The target is a glyoxalase/bleomycin resistance/dioxygenase family protein.

Target sequence: MKFVCPLIVVEDIAVSRRFYEDCLGQKVKYDFGVDVQFEGDFSIHQKAHFQSLLGEEGRFPVTPKSHAGELYFETDDVDAALLRLKQAGVEFIHAVREQPWGQRVMRLYDPDGHIIEVGESLESAVARLHEQGLSIDGISQKTGMPKEFVERVIQA

Starting minibinder sequence: SEALRRARASIQEMLELLALQFPEEPGSIPVRLRVELIDDDSGETESAESDFALPDLGYLHDLARYIARNAEPLGYRAVVSEVPQ

Folding the sequences together gives this model.
């Protein structure tokens, strides 16, 4: 058995497409109108369409903010992502916070109340710590990454 | 293989450095994590382990995902698990 694609249910495909394309930089792989798949892979399905696939109307409620799942994304620029999300009026679950290992993360709702987590890429965390003045040794100790990896990221 | 043993040594160092980011304090929760590196072509495996003193179990998911994500570039399938005490 092969895992191919998770699905999330949305009220308005156009609203969700703007969120995932403009705020999270996702690229459409397939567009079937009420069913859109992004590279990665994950898909959004219009609520009425998805419920009709399940069967009888009203037997299958879709609950906003159910907290039953999460989509995790990584970004090379947390500050730019945060700015775009704030400008879009996104509801945050928690602000950007730095984990003990130096990675920054934030959690927020998509337009339909699905949990989105955005984490800093390792390369971005290394570059940011370097710009803050940490030595190669200090960054390696903080992040757990080998010094040669840290050096490669900084030299790129 | 030699390459797999080097990858294991790299992961062992990462685990030990990450463990230092959790200084042991009253109320810390001891957790032992194992990373198994698997060469799917040969079936050969290597493993690394370290103990962590977590302030709460909420860190466990995020820490395990961070470890797994940073093991991917080594070119082996990485399985992170909690070792029963």

Every structure and binding outcome here comes from prediction, not measurement.

The first mutant swaps L to Y at position 17 and L to P at position 20 of the binder. Its predicted grip on the target is about as tight as that of the parent, the starting design. Both positions lie in helix 1. Y17 keeps leucine's contacts with target Q141 and G144 and adds S140, while position 20 has no steady contact either way. Binder Q21 loses its hydrogen bond to the backbone of target Q141. Neither swap is kept.

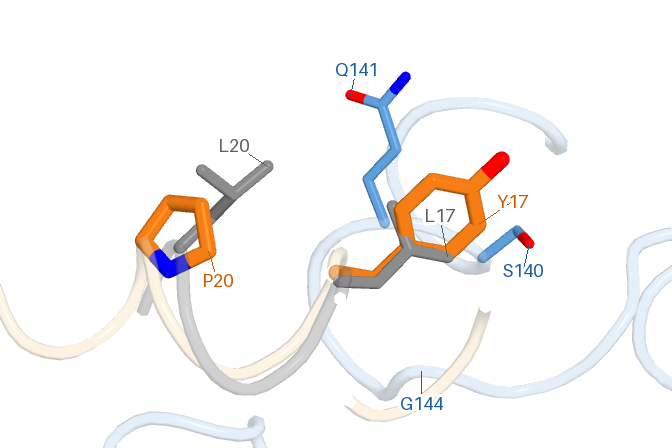
L to Y at position 17 and L to P at position 20, with old side chains gray, new ones orange, and target S140, Q141 and G144 blue. Each close-up shows one of several predicted models, with close polar atoms joined by dashes; a bond that most other predictions lack is treated as absent in the text.

Between the parent and a mutant with L to R at position 18 and R to Y at position 65, the better predicted binder is the parent, by far. Its L18 rests against target W101 and G144, and its R65, in helix 2, forms salt bridges with target E70 and E117. The mutant cannot be placed reliably on the target. A charge in a nonpolar contact and the loss of salt bridges are both plausible causes.

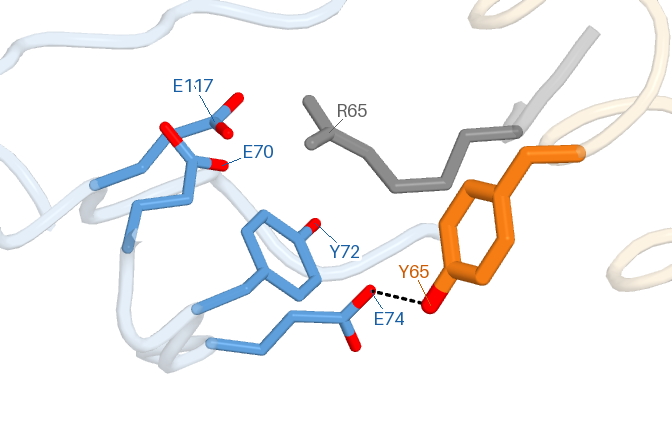
R to Y at position 65, with target E70, Y72, E74 and E117.

Swapping F to M at position 22 and D to V at position 62 has a strongly unfavorable predicted effect on binding. In the parent, loop residue F22 lies against target P100 and W101. Binder D62 also touches W101, hydrogen-bonds to target Q99 and pairs with target R107. Valine can make neither polar interaction, but the mutant's binding mode is uncertain and the two swaps cannot be judged separately.

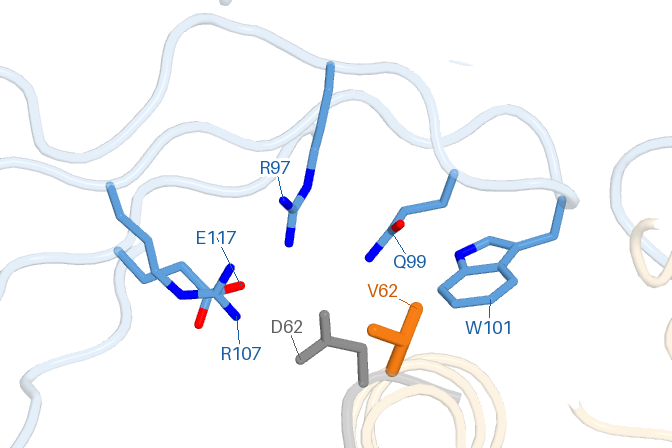
D to V at position 62, overlaid on the parent's pose, with target R97, Q99, W101, R107 and E117.

With Y to D at position 66 of the binder, predicted binding goes down. The parent's tyrosine reaches from helix 2 to target W101, Q103 and L122, and hydrogen-bonds to the backbone of target T143. No dependable complex emerges for the mutant. A short, charged aspartate probably cannot cover the same surface or reach that backbone.

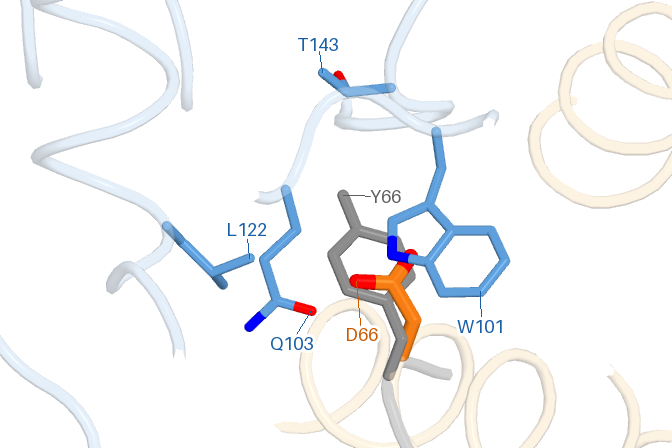
Y to D at position 66, with target W101, Q103, L122 and T143.

If L to Y at position 17 is made alone, the binder is expected to bind about as well as the parent. The ring again adds target S140 to the contacts with Q141 and G144, so this site seems to accept a larger side chain without rewarding it. L17 stays.

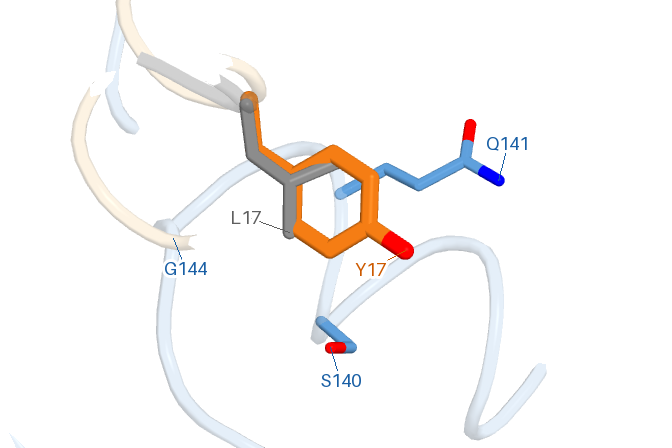
L to Y at position 17, with target S140, Q141 and G144.

The swap of R to S at position 65 is predicted to destabilize binding. Arginine bridges to target E70 and E117 and leans on target Y72, whereas serine has no lasting contact. Binder D62 gains a salt bridge with target R97 and binder R69 now touches target L122, but these apparently do not make up for leaving the acidic pair without its partner.

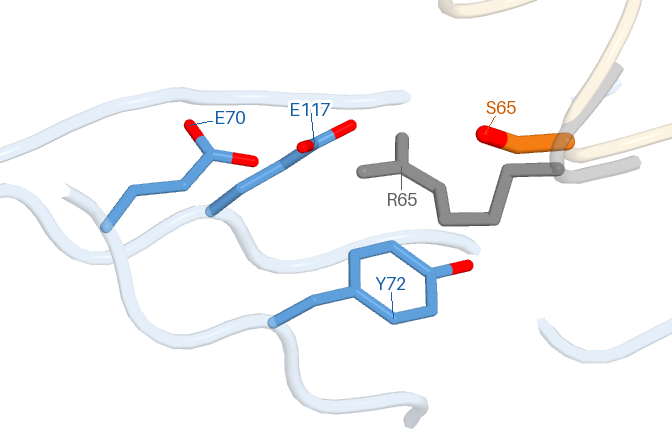
R to S at position 65, with target E70, Y72 and E117.

With E to V at position 82, the modelled grip is essentially no tighter or looser than before. This position is in the binder's third strand, where neither residue engages the target. The swap is not carried forward.

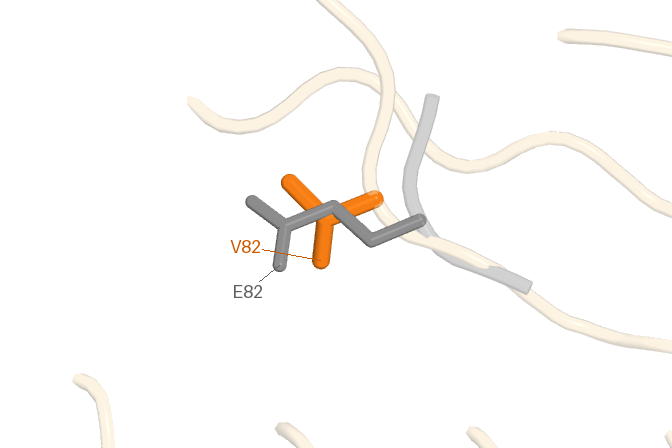
E to V at position 82, with no target residue near enough to show.

Of the parent and the mutant with F to P at position 22, the parent is predicted to bind better. Proline gives up the ring's contacts with target P100 and W101, and neighboring binder Q21 loses touch with target P100 and K142. The phenylalanine probably both covers this nonpolar patch and helps keep its neighbor in place.

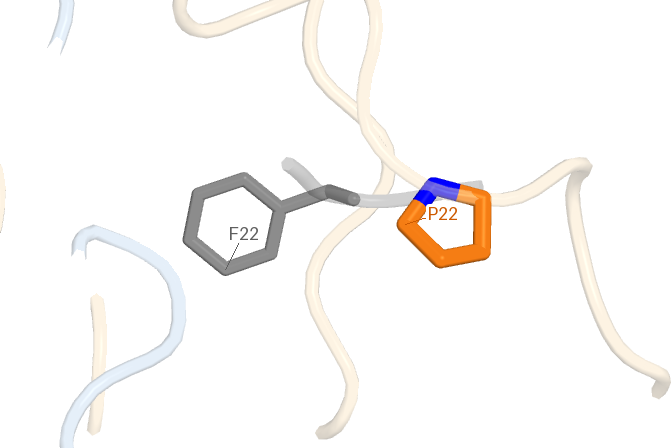
F to P at position 22, with the parent overlaid on the mutant's pose and no target residue near enough to show.

Together, L to S at position 18 and Y to Q at position 66 are computed to be highly unfavorable for binding. Both parent residues touch target W101, and the mutant finds no clear seat on the target. Smaller, polar side chains likely remove much of the packing around that tryptophan, though each swap's share is unknown.

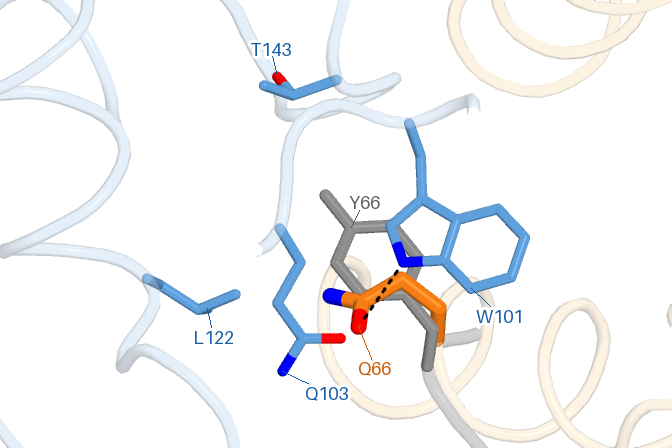
Y to Q at position 66, with target W101, Q103, L122 and T143.

With L to W at position 63 and Y to L at position 66, predicted binding falls far below the parent's. Binder L63 and Y66 sit about a helical turn apart, both against target W101. Tryptophan may crowd that space, and leucine cannot supply tyrosine's hydrogen bond, but the mutant's placement is too uncertain to confirm either idea.

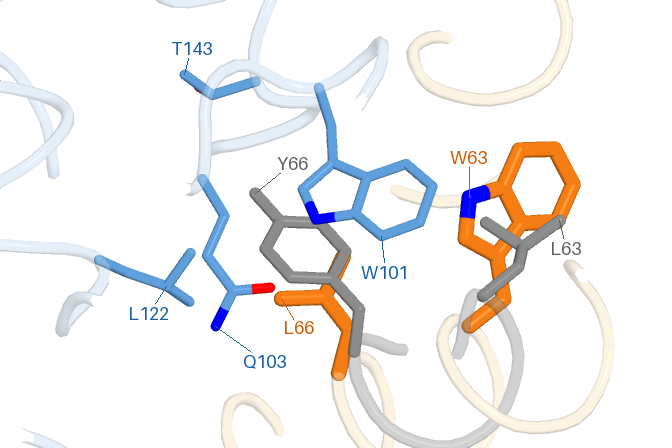
L to W at position 63 and Y to L at position 66, with target W101, Q103, L122 and T143.

If only L to P at position 20 is made, binding is expected to stay about the same. Neither side chain holds a contact with the target. Proline usually strains a helix, yet no cost is evident here. The parent keeps L20.

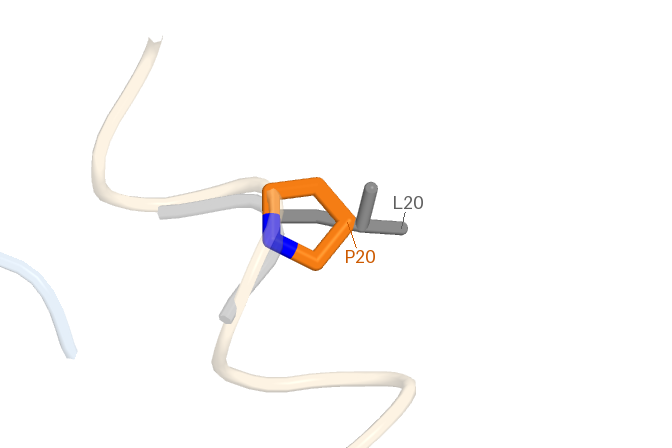
L to P at position 20, with no target residue near enough to show.

Combining R to E at position 65 with Y to F at position 66 is destabilizing for predicted binding. Glutamate puts a negative charge where arginine paired with target E70 and E117, and phenylalanine lacks the hydroxyl for bonding to the backbone of target T143. Either could matter, and there is no trustworthy model of this complex to decide between them.

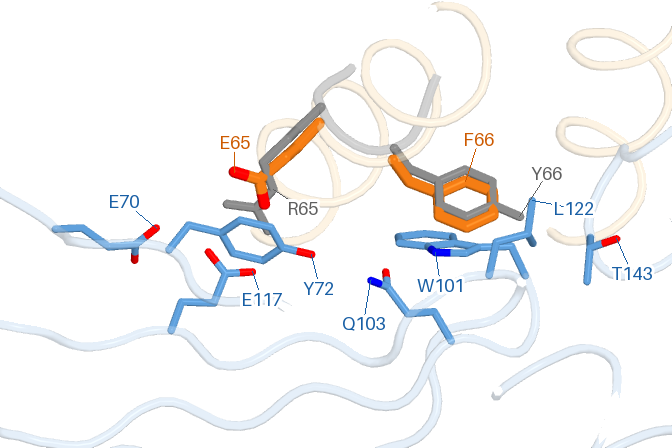
R to E at position 65 and Y to F at position 66, with target E70, Y72, W101, Q103, E117, L122 and T143.

The mutant with H to R at position 61 and N to Y at position 70 has a far tighter predicted grip. In helix 2, H61 has no steady contact, whereas R61 joins binder R65 in bridging to target E70 and E117, despite the like charge of target R107 nearby. Binder N70 touches target L122 and M145, while Y70 spreads over the nonpolar target residues M145, P146 and F149. Elsewhere, binder E13 gains contact with target P146, binder M14 leaves target G144, and binder D62 loses its salt bridge with target R107. Better charge pairing, wider packing or both could explain the gain. This mutant becomes the parent.

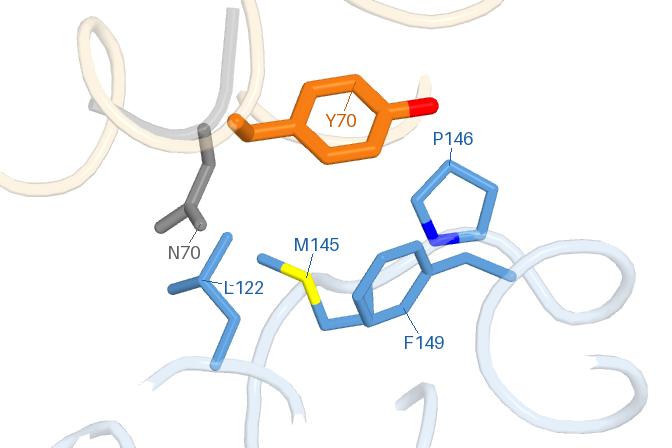
N to Y at position 70, with target L122, M145, P146 and F149.

With L to Y at position 63 on this parent, computed binding drops sharply. Y63 still touches target W101 and gains a hydrogen bond to the backbone of target T143, but binder Y66 loses its own bond there. Contacts from binder E13 to target P146 and from binder Q21 to target K142 also disappear. The larger ring seems to unsettle a site that leucine already fits.

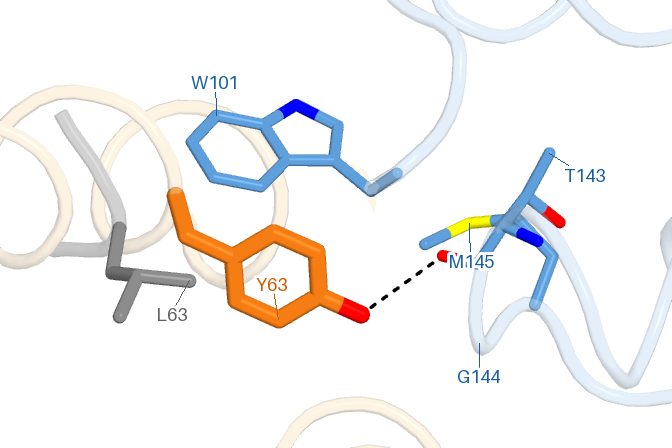
L to Y at position 63, with target W101, T143, G144 and M145.

If P to W at position 73 is made, the binder is predicted to bind far better. The proline, in helix 2, does not engage the target, while tryptophan lies against target F149 and R152. Its broad ring suits both aromatic and arginine neighbors and likely extends the patch covered by binder Y70. Removing proline may also steady the helix. Binder M14 gains contact with target P146, and binder Q21 loses contact with target K142. This swap joins R61 and Y70 in the parent.

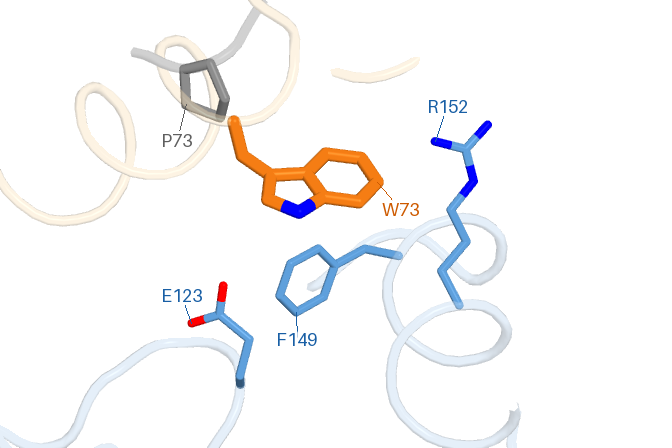
P to W at position 73, with target E123, F149 and R152.

Swapping L to F at position 18 and R to L at position 69 is predicted to be strongly destabilizing for binding. F18 keeps leucine's contacts with target W101 and G144. L69 still touches target L122 but loses arginine's salt bridge with target E74. Binder Q21 also leaves target P100, and binder Y66 loses its hydrogen bond to target T143. The lost charge pair, extra bulk near W101, or both may be responsible.

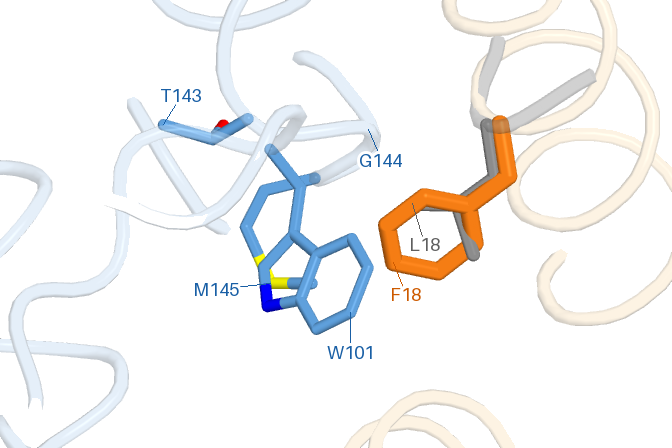
L to F at position 18, with target W101, T143, G144 and M145.

The best design carries H to R at position 61, N to Y at position 70 and P to W at position 73. Its interface is modelled with confidence, and it is predicted to bind far better than the starting design.

Final sequence: SEALRRARASIQEMLELLALQFPEEPGSIPVRLRVELIDDDSGETESAESDFALPDLGYLRDLARYIARYAEWLGYRAVVSEVPQ

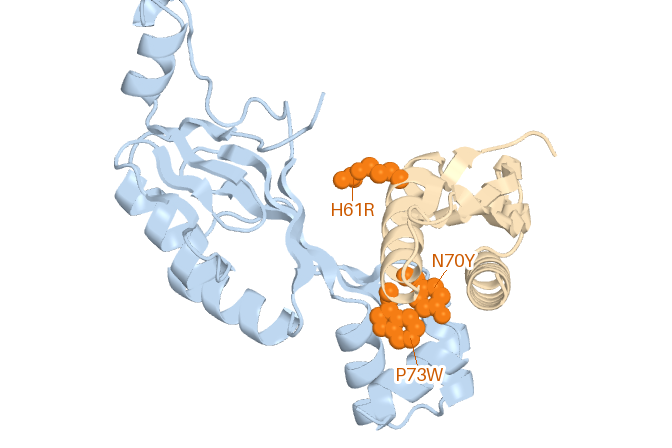
The final complex, with the target pale blue, the binder pale orange and the side chains that differ from the start as orange spheres.

The predictions favor a binder that surrounds target W101 with nonpolar and aromatic side chains: L18, F22, Y59, L63 and Y66. Binder Q21, D62 and Y66 add hydrogen bonds around this core. Arginines at binder positions 61 and 65 suit target E70 and E117, and another at 69 pairs with target E74. Large aromatics at binder positions 70 and 73 extend the interface over target M145, P146, F149 and R152, although the swaps at 61 and 70 are tested only together.

The swaps tried at binder positions 17, 20 and 82 make little predicted difference. The clearest things to avoid are proline in place of F22, tyrosine in place of L63, removing the positive charge at 65, and trading Y66 for a short acidic residue.